A minibinder for an antitoxin SocA-like Panacea domain-containing protein

This Acinetobacter protein presents a surface where acidic side chains lie among aromatic and aliphatic ones. A binder has to cover the nonpolar groups without stranding the charges away from water. All structures and outcomes here are computed predictions, and none has been tested at the bench.

Target: MPINALDVANYLLWAEDRLEGSEGITPLKLQKLVYYCQGFHLAMFDQLLFPEKIEAWLHGPVVPELYHHFKESKDSIVPTPSHLEINGLTEPQIELLDDVLETYGQFSAWRLRNMTHEEAPWKNAYKQGCNNEISIDDMKAYFQTQLES

Starting binder, 93 residues: GLVARIEALVAEYLRQIERAQERYAAAGDDGPLRDRERRALERLLRKANHGYADLYDYHDQRGDDAAAERANQQVPELYRIRMEGKPSRLKQP

Modelled complex:
Amino acid sequence: MPINALDVANYLLWAEDRLEGSEGITPLKLQKLVYYCQGFHLAMFDQLLFPEKIEAWLHGPVVPELYHHFKESKDSIVPTPSHLEINGLTEPQIELLDDVLETYGQFSAWRLRNMTHEEAPWKNAYKQGCNNEISIDDMKAYFQTQLES
Amino acid sequence: GLVARIEALVAEYLRQIERAQERYAAAGDDGPLRDRERRALERLLRKANHGYADLYDYHDQRGDDAAAERANQQVPELYRIRMEGKPSRLKQP
Repeated sequence: MPINALDVANYLLWAEDRLEGSEGITPLKLQKLVYYCQGFHLAMFDQLLFPEKIEAWLHGPVVPELYHHFKESKDSIVPTPSHLEINGLTEPQIELLDDVLETYGQFSAWRLRNMTHEEAPWKNAYKQGCNNEISIDDMKAYFQTQLES
Repeated sequence: GLVARIEALVAEYLRQIERAQERYAAAGDDGPLRDRERRALERLLRKANHGYADLYDYHDQRGDDAAAERANQQVPELYRIRMEGKPSRLKQP
């Protein structure tokens, strides 16, 4: 099975639960972390990590398929998978997801939301009352500037 | 048999991981040495994880849920070791 956004989300939930001081992940935070995974994957590998579109919503980037999947959790912690199946993720992809979790997972959902509002991909796509797709080219260009050396 | 062979390999990898952790810590700020020791540690962690995944799959296919879960329970510690002192390729925002 090809990797989808839910597979990425499940990995992040599983991994965060294993960190010292884990507090869990809300749906808003999970959406932002998944978005950052796609952006950095485009920057590092010039390929999509997952095929689902990312849209510019009022509170930042959102994968609509994930929104509908996790909407029952609302502002609560998303349940951690009891068992992780990571078929299809390559070792370089896992390293990237770990990098994103370490670097961006330290921030609250609201702080991540505010950060995305100051970054070109969301800013270029967002229009009140619309759910415009965030440009793949804009994500690649922006996240290339966020890689070390 | 096969299970015992995989268990023996994993046990050896765990011993090597302990030593690799020490070498990685000892490399300090010596960039090239630190990078080399980090890659060595990560290779060992991957080998151990694969061994536990093989044990999990073996027991799960045979319906031995307790043995499968015991293999799965070993993976979180390997994850914590991998994340300790992990260098990042991403700029801090």

Round 1. With isoleucine in place of Leu90, the binder is predicted to bind much more weakly. Leu90, in its tail, rests against the target's Phe40, Asp99, Val100 and Thr103, whereas the variant cannot be placed reliably. Isoleucine is equally greasy but branches nearer the backbone, so shape probably matters here.

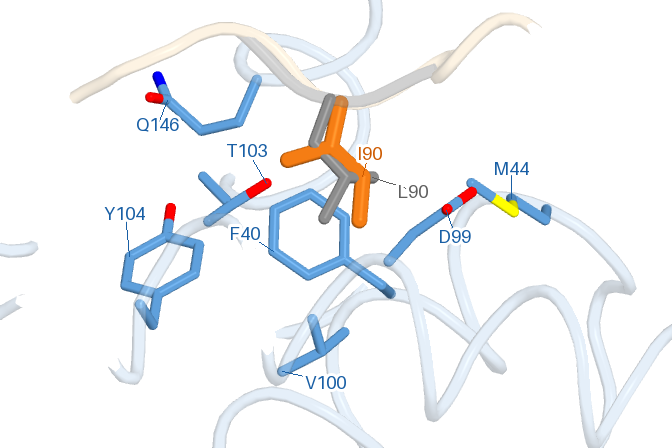
Isoleucine (orange) in place of Leu90 (gray), with target residues in blue, including Phe40, Asp99, Val100 and Thr103. Dashes in these pictures mark polar contacts in a single prediction; the discussion ignores those that don't recur across predictions.

Round 2. Leucine in place of Arg80, in helix 3, weakens predicted binding sharply. Arg80 has no persistent target partner, so contacts do not explain why the variant's placement becomes uncertain. Losing a positive charge near an acidic surface may contribute.

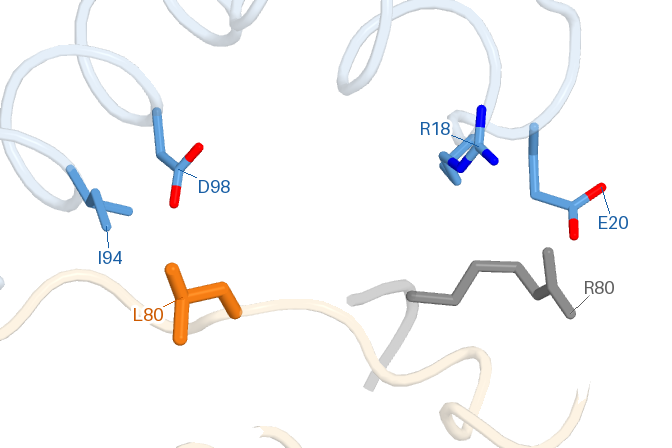
Leucine in place of Arg80, overlaid on the earlier pose, with the target's Arg18, Glu20, Ile94 and Asp98.

Round 3. Tryptophan in place of Tyr56, in helix 2, is predicted to bind more weakly. The tyrosine lies against the target's His83, while the variant finds no dependable position. The larger ring may fit poorly.

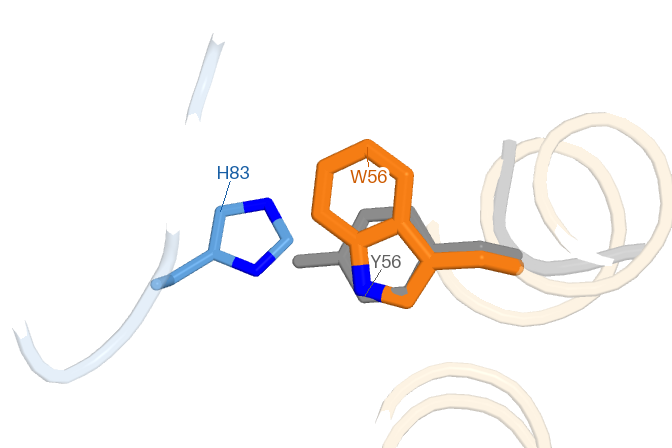
Tryptophan in place of Tyr56, overlaid on the earlier pose, with the target's His83.

Round 4. Phenylalanine in place of Lys47 and arginine in place of Lys86 together lower the predicted affinity. Lys47 has no lasting contact, but Lys86 touches the target's Asp98 and forms salt bridges with Asp99 and Glu102. Although arginine keeps that charge, the docking becomes uncertain, and neither change can be singled out.

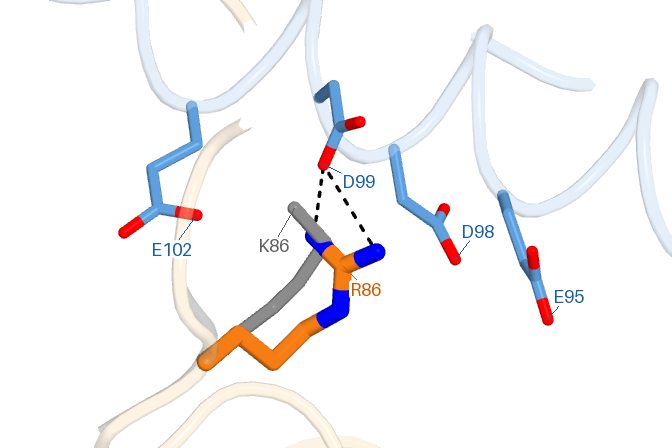
Arginine in place of Lys86, with the target's Glu95, Asp98, Asp99 and Glu102.

Round 5. Alanine in place of Glu84 leaves predicted binding about the same. Neither side chain engages the target from this loop position. The starting binder remains the best design so far.

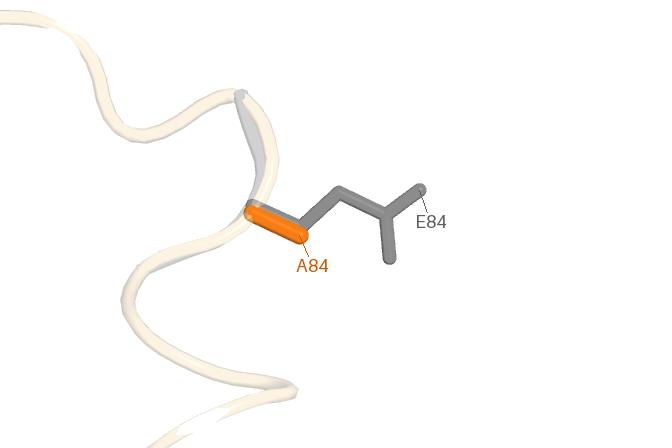
Alanine in place of Glu84, with no target residue close enough to draw.

Round 6. With lysine in place of Asp54, in helix 2, the binder is predicted to bind much more tightly, and the change is kept. Neither residue holds a target contact, yet the binder settles differently: its Asp57 and Gln61 now meet the target's Trp110, and its Asn72 hydrogen-bonds to the target's Arg111. The charge reversal may suit the acidic target or alter interactions within the binder, but either explanation is an inference.

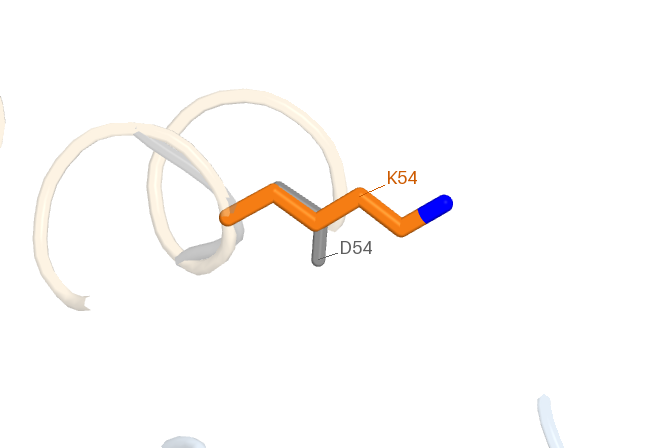
Lysine in place of Asp54, with the old binder overlaid on the new pose and no target residue close enough to draw.

Round 7. Alanine in place of Glu18 and leucine in place of Pro76 give tighter predicted binding, and both join Lys54 in the best design so far. Position 18 stays out of contact. Pro76 has no steady partner in the current pose, whereas leucine reaches the target's Phe107, and the binder's Val75 gains Gln106 and Phe107. The binder's Asn72 and Arg82 lose hydrogen bonds, though Asn72 stays against the target's Arg111. Covering the aromatic ring, with a residue better suited to a helix, plausibly helps, but neither change is tested alone.

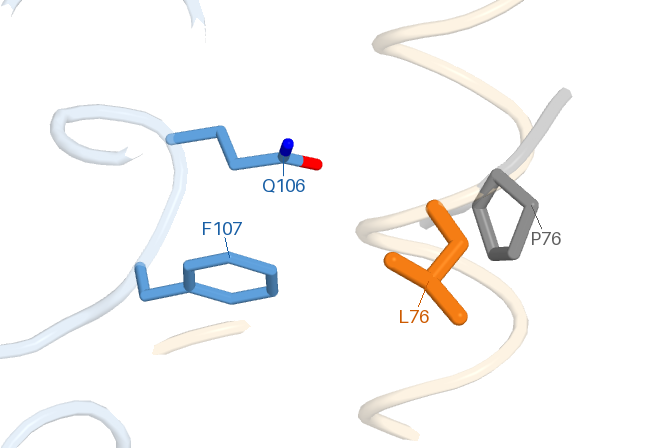
Leucine in place of Pro76, with the target's Gln106 and Phe107.

Round 8. Predicted binding is far weaker with leucine in place of Tyr79 and lysine in place of Leu90. Tyr79 lies along the target's Glu102, Thr103 and Gln106, hydrogen-bonding to Thr103. In the variant the pose changes: Lys90 loses touch with the target, and Leu79 takes over Phe40, Asp99 and Thr103, former partners of Leu90. That patch seems to prefer leucine to a charged group, though both changes may contribute.

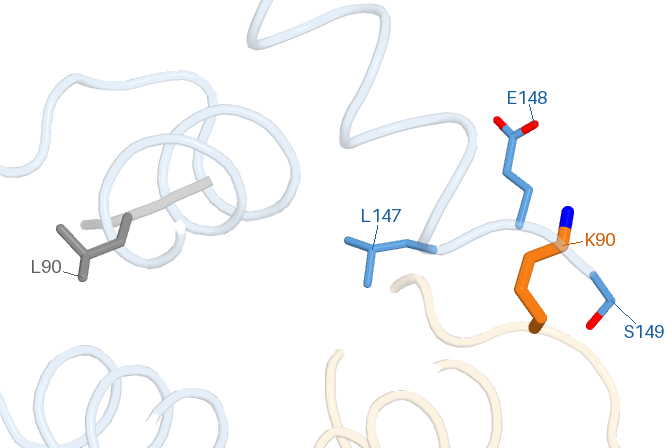
Lysine in place of Leu90, with the old binder overlaid on the new pose and the target's Leu147, Glu148 and Ser149.

Round 9. Leucine in place of Arg89 makes little difference to predicted affinity and is not kept. The salt bridge to the target's Asp99 goes, while contact with Met44 and a backbone hydrogen bond to Glu148 survive. Leucine adds contacts with the target's Glu95 and Leu96, and both its backbone and the binder's Ser88 hydrogen-bond to Asp99. These gains may offset the lost ion pair.

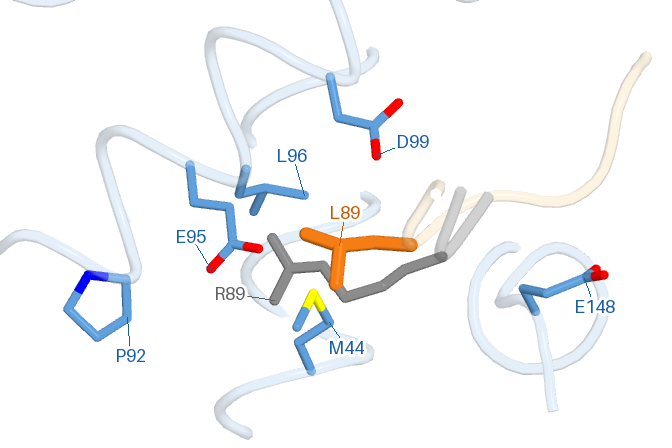
Leucine in place of Arg89, with the target's Met44, Glu95, Leu96, Asp99 and Glu148.

Round 10. A variant with serine in place of both His50 and Leu90 is predicted to bind much more weakly. His50 hydrogen-bonds to the target's Glu23, and Leu90 covers the patch around its Phe40. Serine is probably too small for either job, and no reliable arrangement emerges, but the two effects cannot be separated.

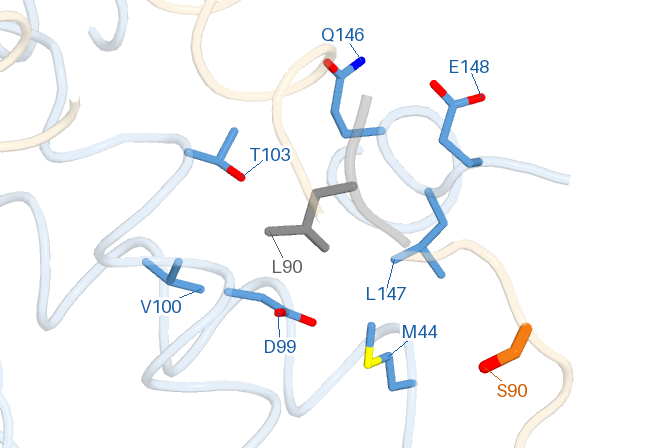
Serine in place of Leu90, overlaid on the earlier pose, with target residues including Asp99, Val100 and Thr103.

Round 11. Methionine in place of Arg46 and glutamine in place of Tyr79 weaken predicted binding. Arg46 lies against the target's Leu19 and Gly21, hydrogen-bonds to the Glu20 backbone and pairs with Glu102; methionine only grazes Glu20 and Gly21. Gln79 keeps the target's Gln106 and bonds to the Glu102 backbone, but gives up Thr103. New polar contacts from the binder's Asn72, Arg82 and Lys86 apparently fail to repay the combined losses.

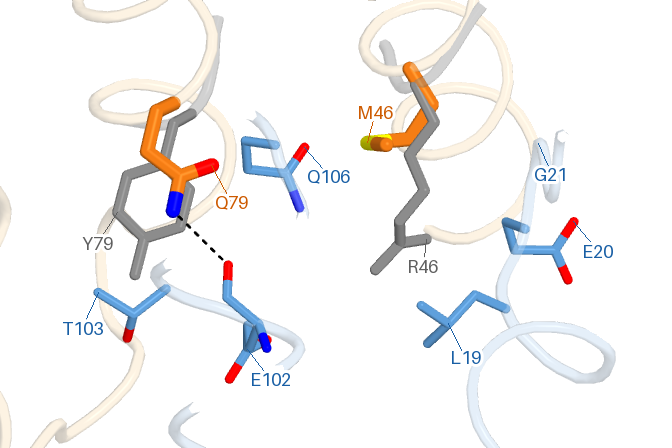
Glutamine in place of Tyr79 and methionine in place of Arg46, with target residues including Glu20, Gly21, Glu102, Thr103 and Gln106.

Round 12. With tryptophan in place of Tyr79, predicted binding is essentially unchanged, and tyrosine stays. The indole still covers the target's Thr103 and Gln106, trading the hydrogen bond to Thr103 for one to the Glu102 backbone. A broad ring with a hydrogen-bond donor seems sufficient.

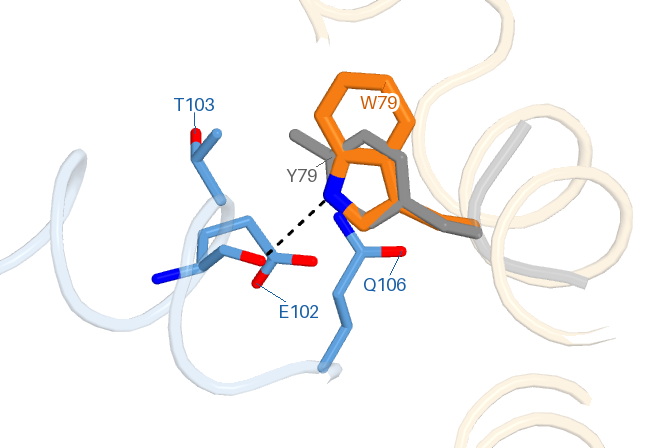
Tryptophan in place of Tyr79, with the target's Glu102, Thr103 and Gln106.

Round 13. Isoleucine in place of Arg89 is predicted to bind about as tightly as the best design so far and is set aside. Like leucine, it retains the target's Met44 and Glu148 and exchanges the Asp99 salt bridge for hydrogen bonds from its backbone and the binder's Ser88. Charge looks dispensable at this position.

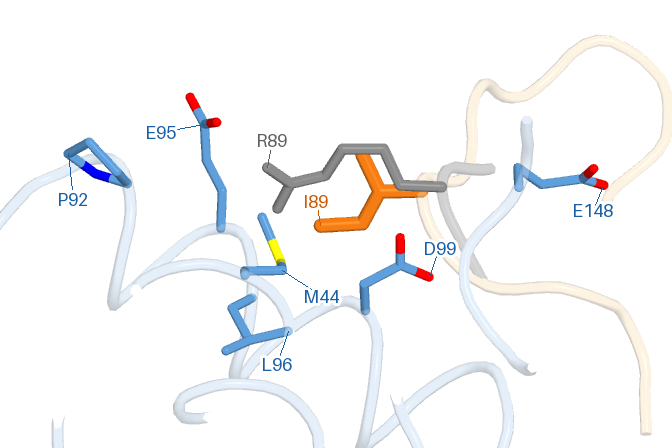
Isoleucine in place of Arg89, with target residues including Met44, Asp99 and Glu148.

Round 14. Threonine in place of Arg39 and glycine in place of Asp57 bring a large drop in predicted affinity. Arg39 touches the target's Glu20, while Asp57 hydrogen-bonds to Ser108 and leans against Trp110. The variant has no trustworthy placement. Either loss could matter, and glycine may also loosen helix 2.

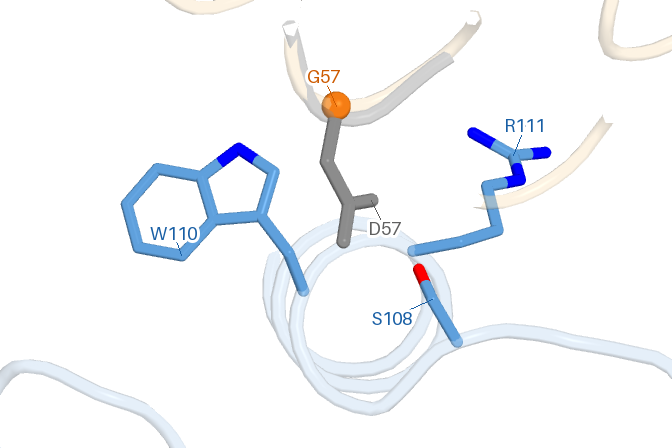
Glycine in place of Asp57, overlaid on the earlier pose, with the target's Ser108, Trp110 and Arg111.

Round 15. With tyrosine in place of Val75 and asparagine in place of Lys91, the binder is predicted to bind far more weakly. Val75 sits against the target's Gln106 and Phe107; Lys91 runs along Gln146, Leu147 and Glu148, hydrogen-bonding to the backbones of Thr145 and Gln146. The variant's docking is unresolved. Crowding by tyrosine and the shorter reach of asparagine are both possible causes.

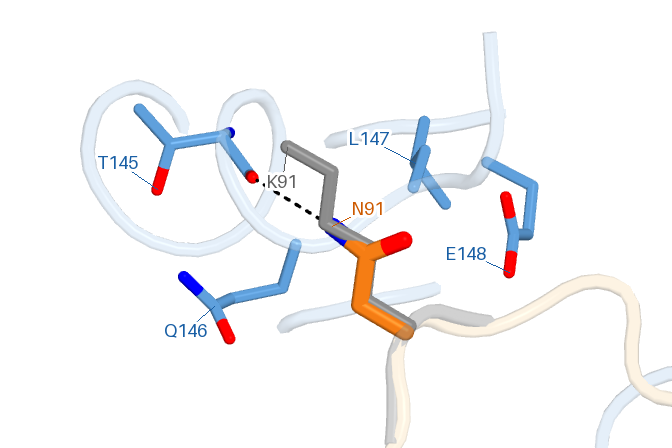
Asparagine in place of Lys91, with the target's Thr145, Gln146, Leu147 and Glu148.

The best design overall comes from round 7 and carries Ala18, Lys54 and Leu76. It has a confidently modelled interface and is predicted to bind much more tightly than the starting binder.

Final binder: GLVARIEALVAEYLRQIARAQERYAAAGDDGPLRDRERRALERLLRKANHGYAKLYDYHDQRGDDAAAERANQQVLELYRIRMEGKPSRLKQP

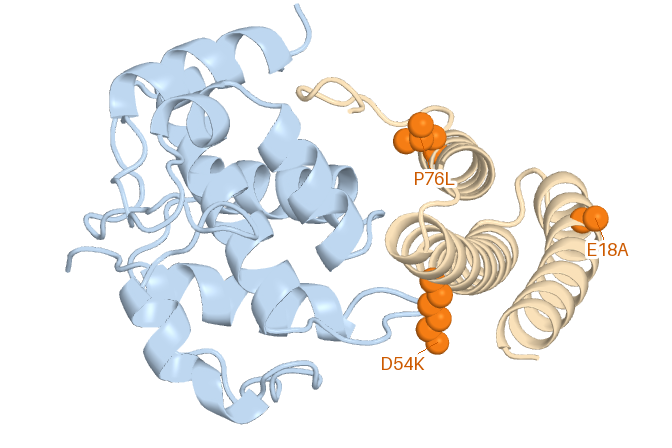
The final complex, with the target pale blue, the binder pale orange and the changed side chains as orange spheres.

The predictions favor a binder that grips this target with two helices and a tail. In the tail, they favor leucine at 90 against the target's Phe40 and Val100, flanked by backbone hydrogen bonds from 89 and 91; position 89 accepts arginine, leucine or isoleucine. Helix 3 does well with Val75 and Leu76 over the target's Phe107, and tyrosine or tryptophan at 79. Helix 2 benefits from lysine at 54, despite its lack of direct contact. Its Arg46, His50 and Asp57 supply polar partners for the target's Glu102, Glu23 and Ser108, though each is changed only alongside another residue. The predictions argue against isoleucine at 90, and probably small or charged residues there too. In the starting pose, they also disfavor tryptophan at 56 and leucine in place of Arg80, a reminder that a residue without steady contacts is not necessarily free to change.